The starting design is an antibody Fv whose heavy and light chains sit together over a helix of the target, an ADF-H domain-containing protein, and the loop leading into it. All structures and binding outcomes here are computational predictions, and none comes from an assay.

Target sequence: MSTLNVSSDFFSEGVIKVFNDMKKCKKAVLFCLSEDKKNIILEEGKEILVGDVGQTVDDPYTTFVKMLPDKDCRYALYDATYETKESKEEDLVFIFWAPESAPLKSKMIYASSKDAFKKKPTGIKHELQANCYEEIKDRCTLAEKLGGSAVISLEGKPL

Starting design: VH: EVQLEESGPELVRPGTSVKISCKASGYDVTELIIGWVKQRPGHGFEWIGDIDPRTGHITNNEKFRGKAILTADTSSSTAYMQLSSLTSEDSAVYFCARFGLTIYGLDYWGQGTSVTVSS VL: DIVLTQAAFSNPVTLGASASISCRSSKSIVVNPIKGNLYWYLQKPGQSPQLLIYQISNRFSGAPDRFSGSGSGTDFTLRISRVEAEDVGVYYCAQGTVWSITFGGGTKLEIK

In silico complex, binder last:
Amino acid sequence: MSTLNVSSDFFSEGVIKVFNDMKKCKKAVLFCLSEDKKNIILEEGKEILVGDVGQTVDDPYTTFVKMLPDKDCRYALYDATYETKESKEEDLVFIFWAPESAPLKSKMIYASSKDAFKKKPTGIKHELQANCYEEIKDRCTLAEKLGGSAVISLEGKPL
Amino acid sequence: EVQLEESGPELVRPGTSVKISCKASGYDVTELIIGWVKQRPGHGFEWIGDIDPRTGHITNNEKFRGKAILTADTSSSTAYMQLSSLTSEDSAVYFCARFGLTIYGLDYWGQGTSVTVSS
Amino acid sequence: DIVLTQAAFSNPVTLGASASISCRSSKSIVVNPIKGNLYWYLQKPGQSPQLLIYQISNRFSGAPDRFSGSGSGTDFTLRISRVEAEDVGVYYCAQGTVWSITFGGGTKLEIK
């Protein structure tokens, strides 16, 4: 069972396994508060597999944004594929989704746990916080974090 | 400046209800949670519960379930607590207080509302 | 549930001297927004409580710099350097999460 605890021992074997799965087979995953509200855990059924991209998932970024709820917070790990004029890049992005309609206590819990969550997985290269769909839907928002004006496409879509 | 202004003292009879108001100013009331705390001599402070004014979400102390009903009216920047079926045990000073995002606790308090339940 | 224990009275102090107020928790407190946080409040006579210290040792805006908090585990201390007449009141420790708050019984500061 994957759990998040804000203490120094909060990373469990399950959280590390999710991170390793991102490197091998997962394009995107979400994390949410557990039902008892004491842990941040992997959200079952909220993922995009690498093998689905180009098959059942035409645009993984749009599909990812559609997974985000309008009335609660989430963490996400997203494996972004993007291009500059010189190279094609692939980087792991940590995303904190904190929409305005989320309960304030949820916002407080996710905001305060964010640094502890980010510190244990290796390989996170970029971070993005988004507070509304208009912001996260705009690929330029993530592109700015990935490399600013040097980024010319995200997930094969020109900017 | 953040201020919470509570309604005035109440002298009430057992078995009745009372509604205390808490008007917020100096910040947008939709941005923070309003909590309620009871103080009696010899019993210290007891947290009653809190309300997210924008969404209406409530967290209650189980000891006060059915006793205290929390509401908010964002258009008037006012939170309310209604106490029902009053007894002498409900005689106390009741504070509203703001739940601060950065401290994760009560930062600014109202002046308190004295409720006296007397036959 | 966490129980916070405070002595009802401080050792009497003279004006200008230092005072310490202790708070003991029935469970270890690790500053964590989900599992706990420790606060100090002052209630002056006839007034509402005012926040002095949060997260064990962080001074809240407007609290005089002569107030400091310390401690870990189950034992916590509020120190007041150069006690002034205006510091008279009852000092409460409190522990809380985003879901609930528990208060100590309070310690009355006595001045000789």
């Amino acid at each position: 069972m994957s759990t998040l605890n804000v203490s120094s021992d909060f990373f469990s074997e399950g959280v590390i396994k999710v991170f390793n799965d991102m490197k091998k087979c997962k394009k995107a995953v979400l994390f949410c508060l557990s039902e008892d509200k004491k842990n941040i855990i992997l959200e079952e059924g909220k993922e995009i597999l690498v093998g689905d991209v180009g098959q059942t998932v035409d645009d993984p970024y749009t599909t990812f944004v559609k997974m985000l709820p309008d009335k609660d917070c989430r963490y996400a790990l997203y494996d972004a594929t993007y291009e500059t004029k010189e190279s094609k890049e692939e980087d792991l992005v940590f995303i904190f989704w904190a929409p305005e309609s989320a309960p304030l206590k949820s916002k407080m819990i996710y905001a305060s746990s964010k640094d502890a969550f980010k510190k244990k997985p290796t390989g996170i290269k970029h971070e993005l916080q988004a507070n509304c769909y208009e912001e996260i839907k705009d690929r330029c928002t993530l592109a700015e974090k990935l490399g600013g004006s040097a980024v010319i496409s995200l997930e094969g879509k020109p900017l | 400046e953040v201020q919470l202004e509570e309604s005035g003292p109440e002298l009430v009879r057992p078995g009745t209800s009372v509604k205390i108001s808490c008007k917020a100013s100096g910040y947008d009331v939709t941005e923070l949670i309003i909590g309620w705390v009871k103080q009696r001599p010899g019993h210290g402070f007891e947290w009653i519960g809190d309300i997210d004014p924008r969404t209406g979400h409530i967290t209650n102390n189980e000891k006060f379930r059915g006793k205290a009903i929390l509401t908010a009216d964002t258009s008037s920047s006012t939170a309310y607590m209604q106490l029902s079926s009053l007894t002498s045990e409900d005689s106390a000073v009741y504070f509203c207080a703001r739940f601060g995002l950065t401290i994760y606790g009560l930062d600014y308090w109202g002046q308190g509302t004295s409720v006296t339940v007397s036959s | 549930d966490i129980v916070l224990t405070q002595a009802a009275f401080s050792n009497p102090v003279t004006l200008g001297a230092s005072a310490s107020i202790s708070c003991r928790s029935s469970k270890s407190i690790v500053v964590n927004p989900i599992k706990g946080n420790l606060y100090w409040y002052l209630q002056k006579p006839g007034q509402s409580p005012q926040l002095l210290i949060y997260q064990i040792s962080n001074r809240f805006s407007g609290a005089p710099d002569r107030f400091s908090g310390s401690g870990s585990g189950t034992d916590f201390t509020l120190r007041i350097s150069r006690v002034e007449a205006e510091d008279v009141g009852v000092y409460y420790c409190a522990q809380g999460t985003v879901w609930s708050i528990t208060f100590g019984g309070g310690t009355k500061l006595e001045i000789k």

Binder residues carry the prefix H: or L: and are numbered sequentially along each chain; target residues have no prefix. H:D50 forms a salt bridge with K105, which also makes hydrogen bonds with H:T59 and the backbone of L:V98. H:D52 and H:R54 hydrogen-bond to the backbones of L104 and E100, respectively. H:I33 rests against L104 and K105, while H:F99, H:L101 and H:Y104 gather around M108. L:I34, L:V98 and L:W99 cover I109, and L:P33 meets S112.

The first step is H:R54K, for which the binding prediction is essentially no change. The arginine in CDR-H2 bonds to the E100 backbone but lies near the like charge of K107. Lysine forms a salt bridge with E100 instead, and L:P33 leaves S112. One polar link seems to replace the other, and the starting design is kept.

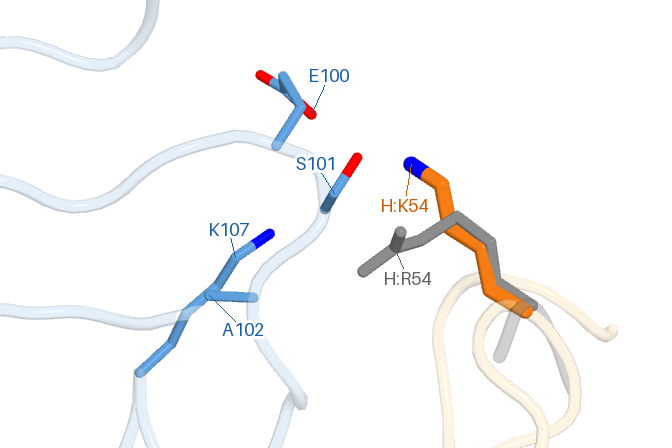
H:R54K near E100, S101, A102 and K107, with the old side chain in gray, the new one in orange and target residues in blue. Only one of the repeated predictions is pictured each time, with dashes for its possible hydrogen bonds; the discussion ignores those that don't recur across predictions.

With H:T30K, the modelled interaction is largely undisturbed. Threonine and lysine both only graze L104, so this CDR-H1 position probably offers the added charge little to do. Elsewhere, L:P33 trades S112 for V6 and L:V98 settles against K105. The mutation is not retained.

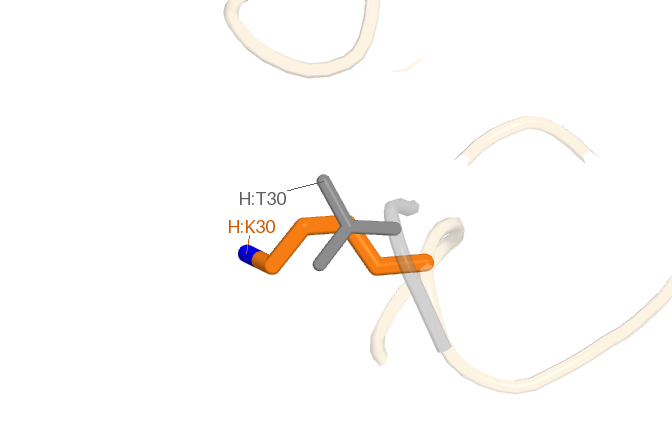
H:T30K, with no target residue close enough to be drawn.

Carrying L:N32T, the binder is predicted to bind the target less readily. The asparagine has no persistent target contact, yet the variant cannot be placed with confidence. The contacts do not explain this, though a branched side chain might alter the shape of CDR-L1. Asparagine stays.

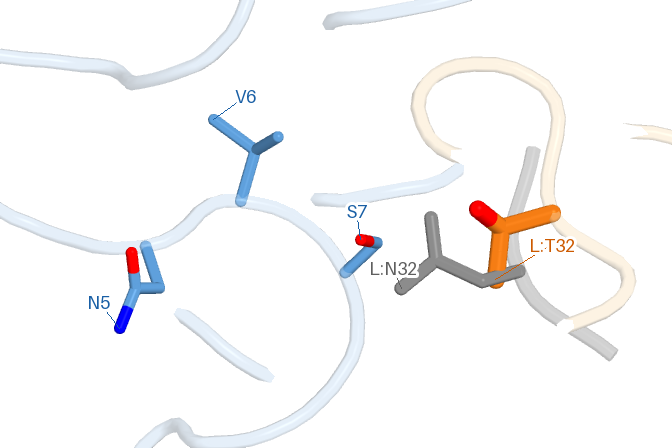
L:N32T beside N5, V6 and S7.

Next comes H:L101I, which hardly changes predicted binding. Both residues lie against M108 from CDR-H3, and L:V98 picks up contact with K105. The methionine appears to accept either shape of aliphatic partner, and the design keeps its leucine.

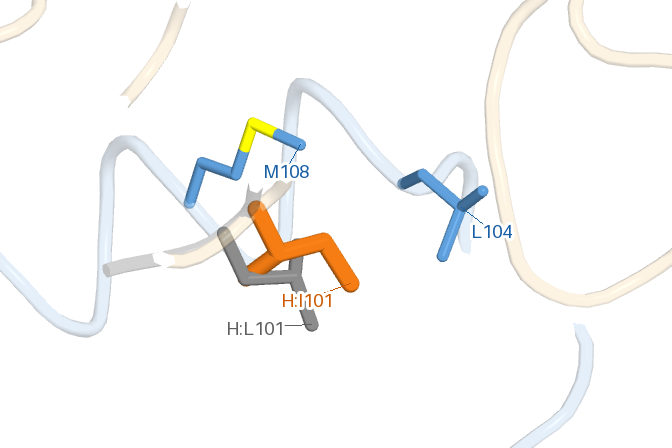
H:L101I with L104 and M108.

H:T59N is expected to impair binding. The threonine hydroxyl in CDR-H2 hydrogen-bonds to K105, whereas the asparagine variant has no reliable placement. An amide can also accept a hydrogen bond, so the difficulty may be its reach or orientation. The mutation is dropped.

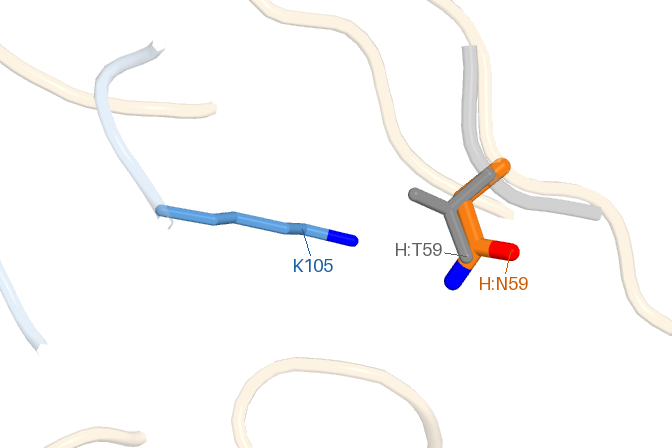
H:T59N next to K105.

The binding prediction for H:D52N + H:F99Y + H:L101S is a large loss. The mutations neutralize the carboxylate at the L104 backbone and make the side chains around M108 more polar, and no dependable complex emerges. Either change could be costly, but their effects cannot be separated. The starting design remains the best design so far.

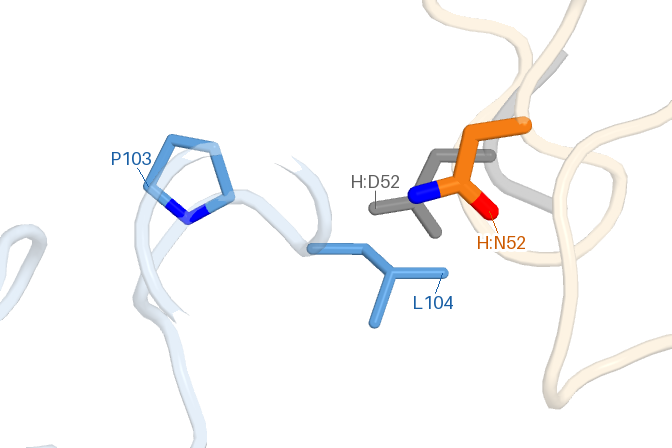
H:D52N with P103 and L104.

Under H:I33Y + L:N32L + L:P33Q, the modelled interaction is severely undermined. Originally H:I33 lies against L104 and K105, L:P33 touches S112 and L:N32 has no stable partner; afterwards the binding geometry is uncertain. Tyrosine may crowd the helix, or losing proline may loosen CDR-L1, but neither is tested alone. The set is discarded.

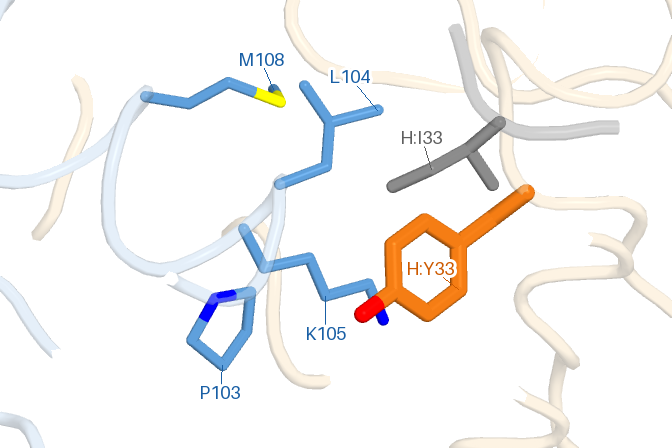
H:I33Y facing P103, L104, K105 and M108.

Given H:D52E + L:N32T + L:I34P, the binder is predicted to bind more readily. Its pose shifts, with the longer H:E52 preserving both the backbone hydrogen bond and the packing at L104. Where L:I34 touched K38 and I109, proline now lies on M108 and S112, and L:T32 just brushes L4. H:H57 reaches P103, and L:K35 meets V6 and S112 as L:P33 leaves that serine.

A stiffer CDR-L1 and a longer acidic side chain may together suit the new position, but no single mutation can be credited. L:N32T was unfavorable by itself, so its effect either depends on context or is outweighed here. All three are carried forward in the best design so far.

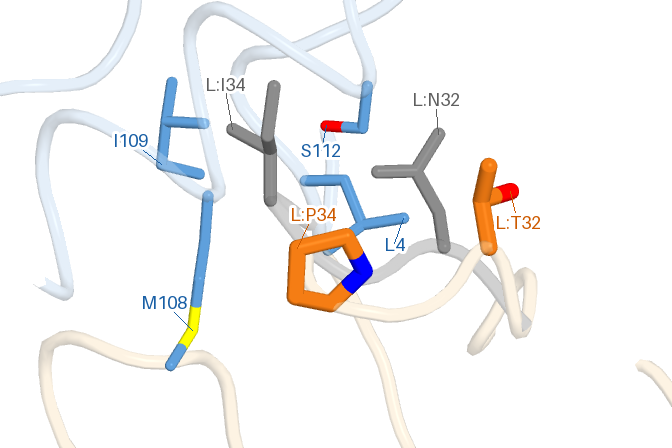
L:I34P and L:N32T near L4, M108, I109 and S112, with the old binder laid onto the new pose.

The following step, H:D50P + H:E52Y + H:R54S, hurts predicted binding. It removes the salt bridge to K105, the hydrogen bond to L104, and the arginine's links to E100, which by now include a salt bridge. The binder adopts a different pose, with H:P50 on M108, H:Y52 on K105 and I109, and H:S54 without a lasting partner. The new packing apparently fails to replace the polar anchors, and the set is rejected.

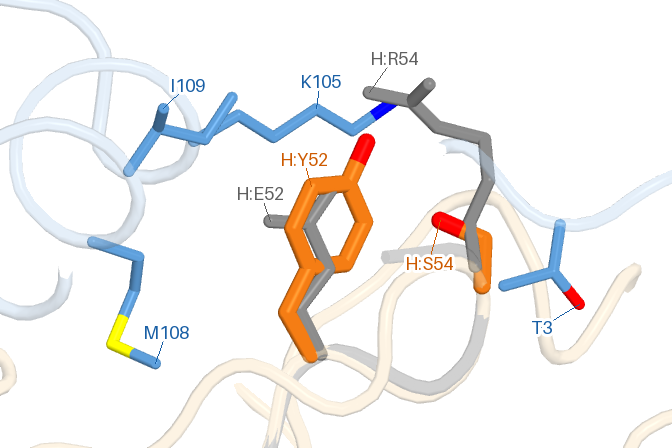
H:E52Y and H:R54S with T3, K105, M108 and I109, the old binder laid onto the new pose.

H:T55V is expected to improve binding. Threonine only skims S101 and A102, while valine sits against S101, and neighboring H:R54 gains a hydrogen bond to the A102 backbone. Replacing a hydroxyl with a methyl group preserves size and may let CDR-H2 approach the target loop at a lower cost in displaced water. The mutation joins the best design so far.

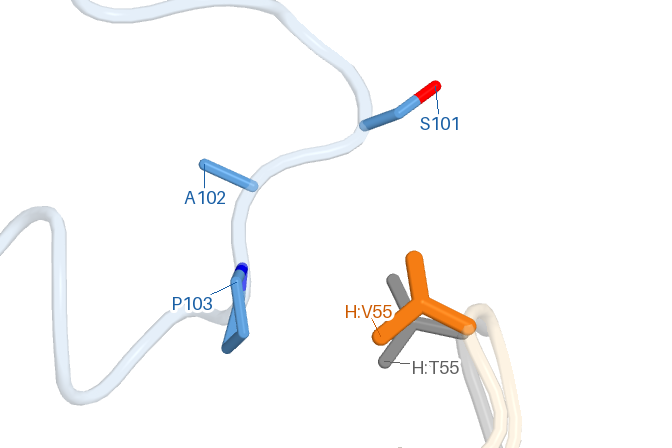
H:T55V against S101, A102 and P103.

For H:E52T + L:V31F + L:K35F, the binding prediction is a heavy loss. Beforehand, H:E52 contacts P103 and bonds to L104, L:K35 touches S7 and bonds to S113, and L:V31 has no regular partner. The variant finds no trustworthy pose. Threonine may be too short, and phenylalanine cannot supply lysine's hydrogen bond, though the blame cannot be apportioned. None of these mutations is kept.

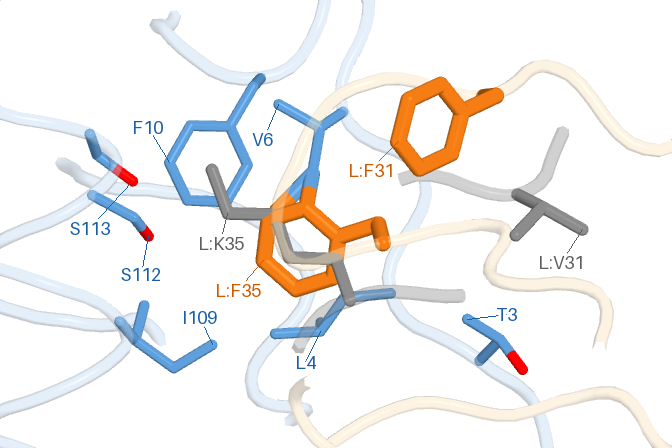
L:K35F and L:V31F among T3, L4, V6, F10, I109, S112 and S113.

Through H:H57D, the modelled interaction is reinforced. Aspartate lies against P103 as histidine did, and H:V55 now reaches that proline too. The smaller side chain may leave room for closer packing, and its charge may suit nearby K105, although no new salt bridge appears. This becomes the best design so far.

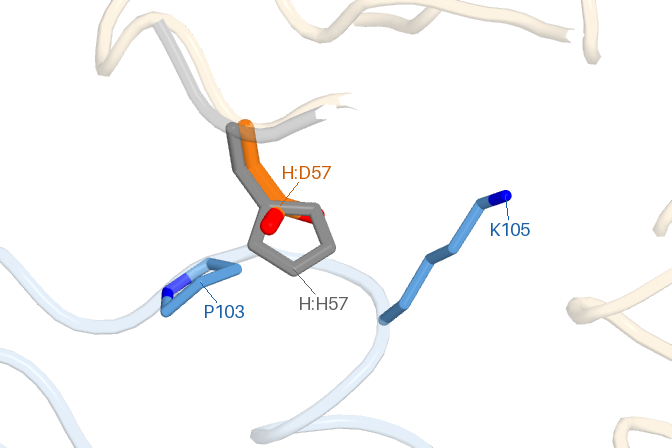
H:H57D near P103 and K105.

Bearing H:E52I, the binder is predicted to bind far less readily. Glutamate packs against P103 and L104 and hydrogen-bonds to the L104 backbone, while the isoleucine variant cannot be positioned reliably. This lone mutation suggests that hydrophobic bulk is no substitute for an acceptor at the start of the helix, where backbone amides are exposed. Glutamate is retained.

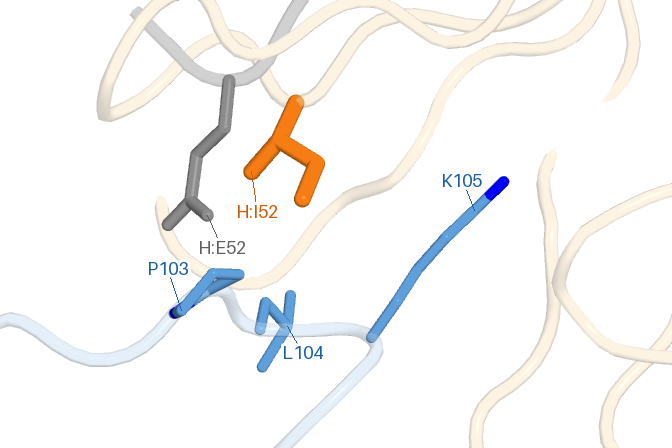
H:E52I with P103, L104 and K105.

Then comes H:E31Q + H:R54K + L:P34L, which greatly hurts predicted binding. H:Q31 grazes L104 just as glutamate did, but H:K54 loses the arginine's bonds to the E100 and A102 backbones, and L:L34 touches I109 in place of M108 and S112. The pose shifts and H:V55 leaves P103. H:R54K was tolerated in the starting design, so either arginine now matters more or the other mutations drive the loss. The set is not adopted.

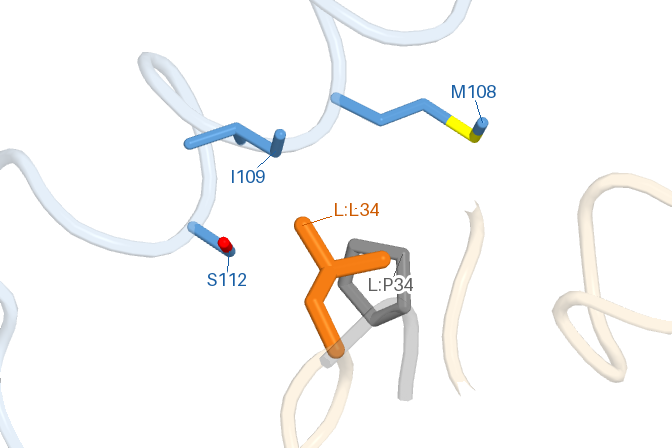
L:P34L beside M108, I109 and S112.

The best design overall carries H:D52E + H:T55V + H:H57D + L:N32T + L:I34P. It is predicted to bind far better than the start, with moderate confidence in the modelled interface.

Final design: VH: EVQLEESGPELVRPGTSVKISCKASGYDVTELIIGWVKQRPGHGFEWIGDIEPRVGDITNNEKFRGKAILTADTSSSTAYMQLSSLTSEDSAVYFCARFGLTIYGLDYWGQGTSVTVSS VL: DIVLTQAAFSNPVTLGASASISCRSSKSIVVTPPKGNLYWYLQKPGQSPQLLIYQISNRFSGAPDRFSGSGSGTDFTLRISRVEAEDVGVYYCAQGTVWSITFGGGTKLEIK

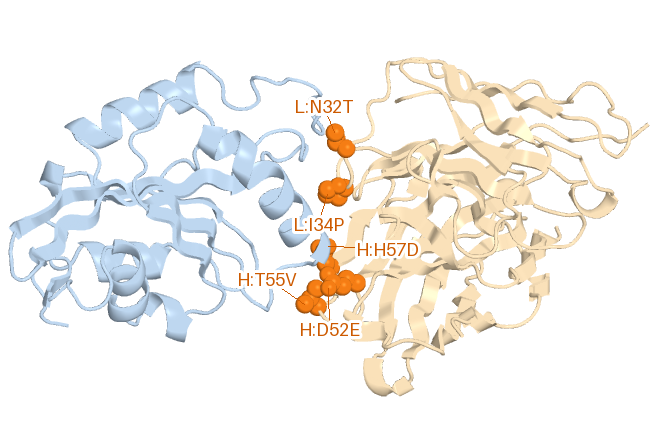
The whole final complex, with the target in pale blue, the binder in pale orange and side chains that differ from the start as orange spheres.

The predictions favor a binder that combines polar anchors near the start of the helix with close packing along it. H:52 is best acidic, bonding to the L104 backbone, while H:D50 and H:T59 hold K105. H:R54 reaches the E100 and A102 backbones, and the compact H:V55 and H:D57 sit against P103. Nonpolar surface comes from H:I33, an aliphatic residue at H:101, H:Y104, L:V98 and L:W99, which together cover L104, M108 and I109. In CDR-L1, the favored arrangement puts L:P34 on M108 and S112 and lets L:K35 bond to S113.

The clearest changes to avoid are isoleucine at H:52 and asparagine at H:59, along with L:N32T on its own in the starting design. The predictions also disfavor stripping the charges from CDR-H2, making the M108 contacts polar and adding bulky hydrophobic residues to CDR-L1, although those lessons rest on combined mutations.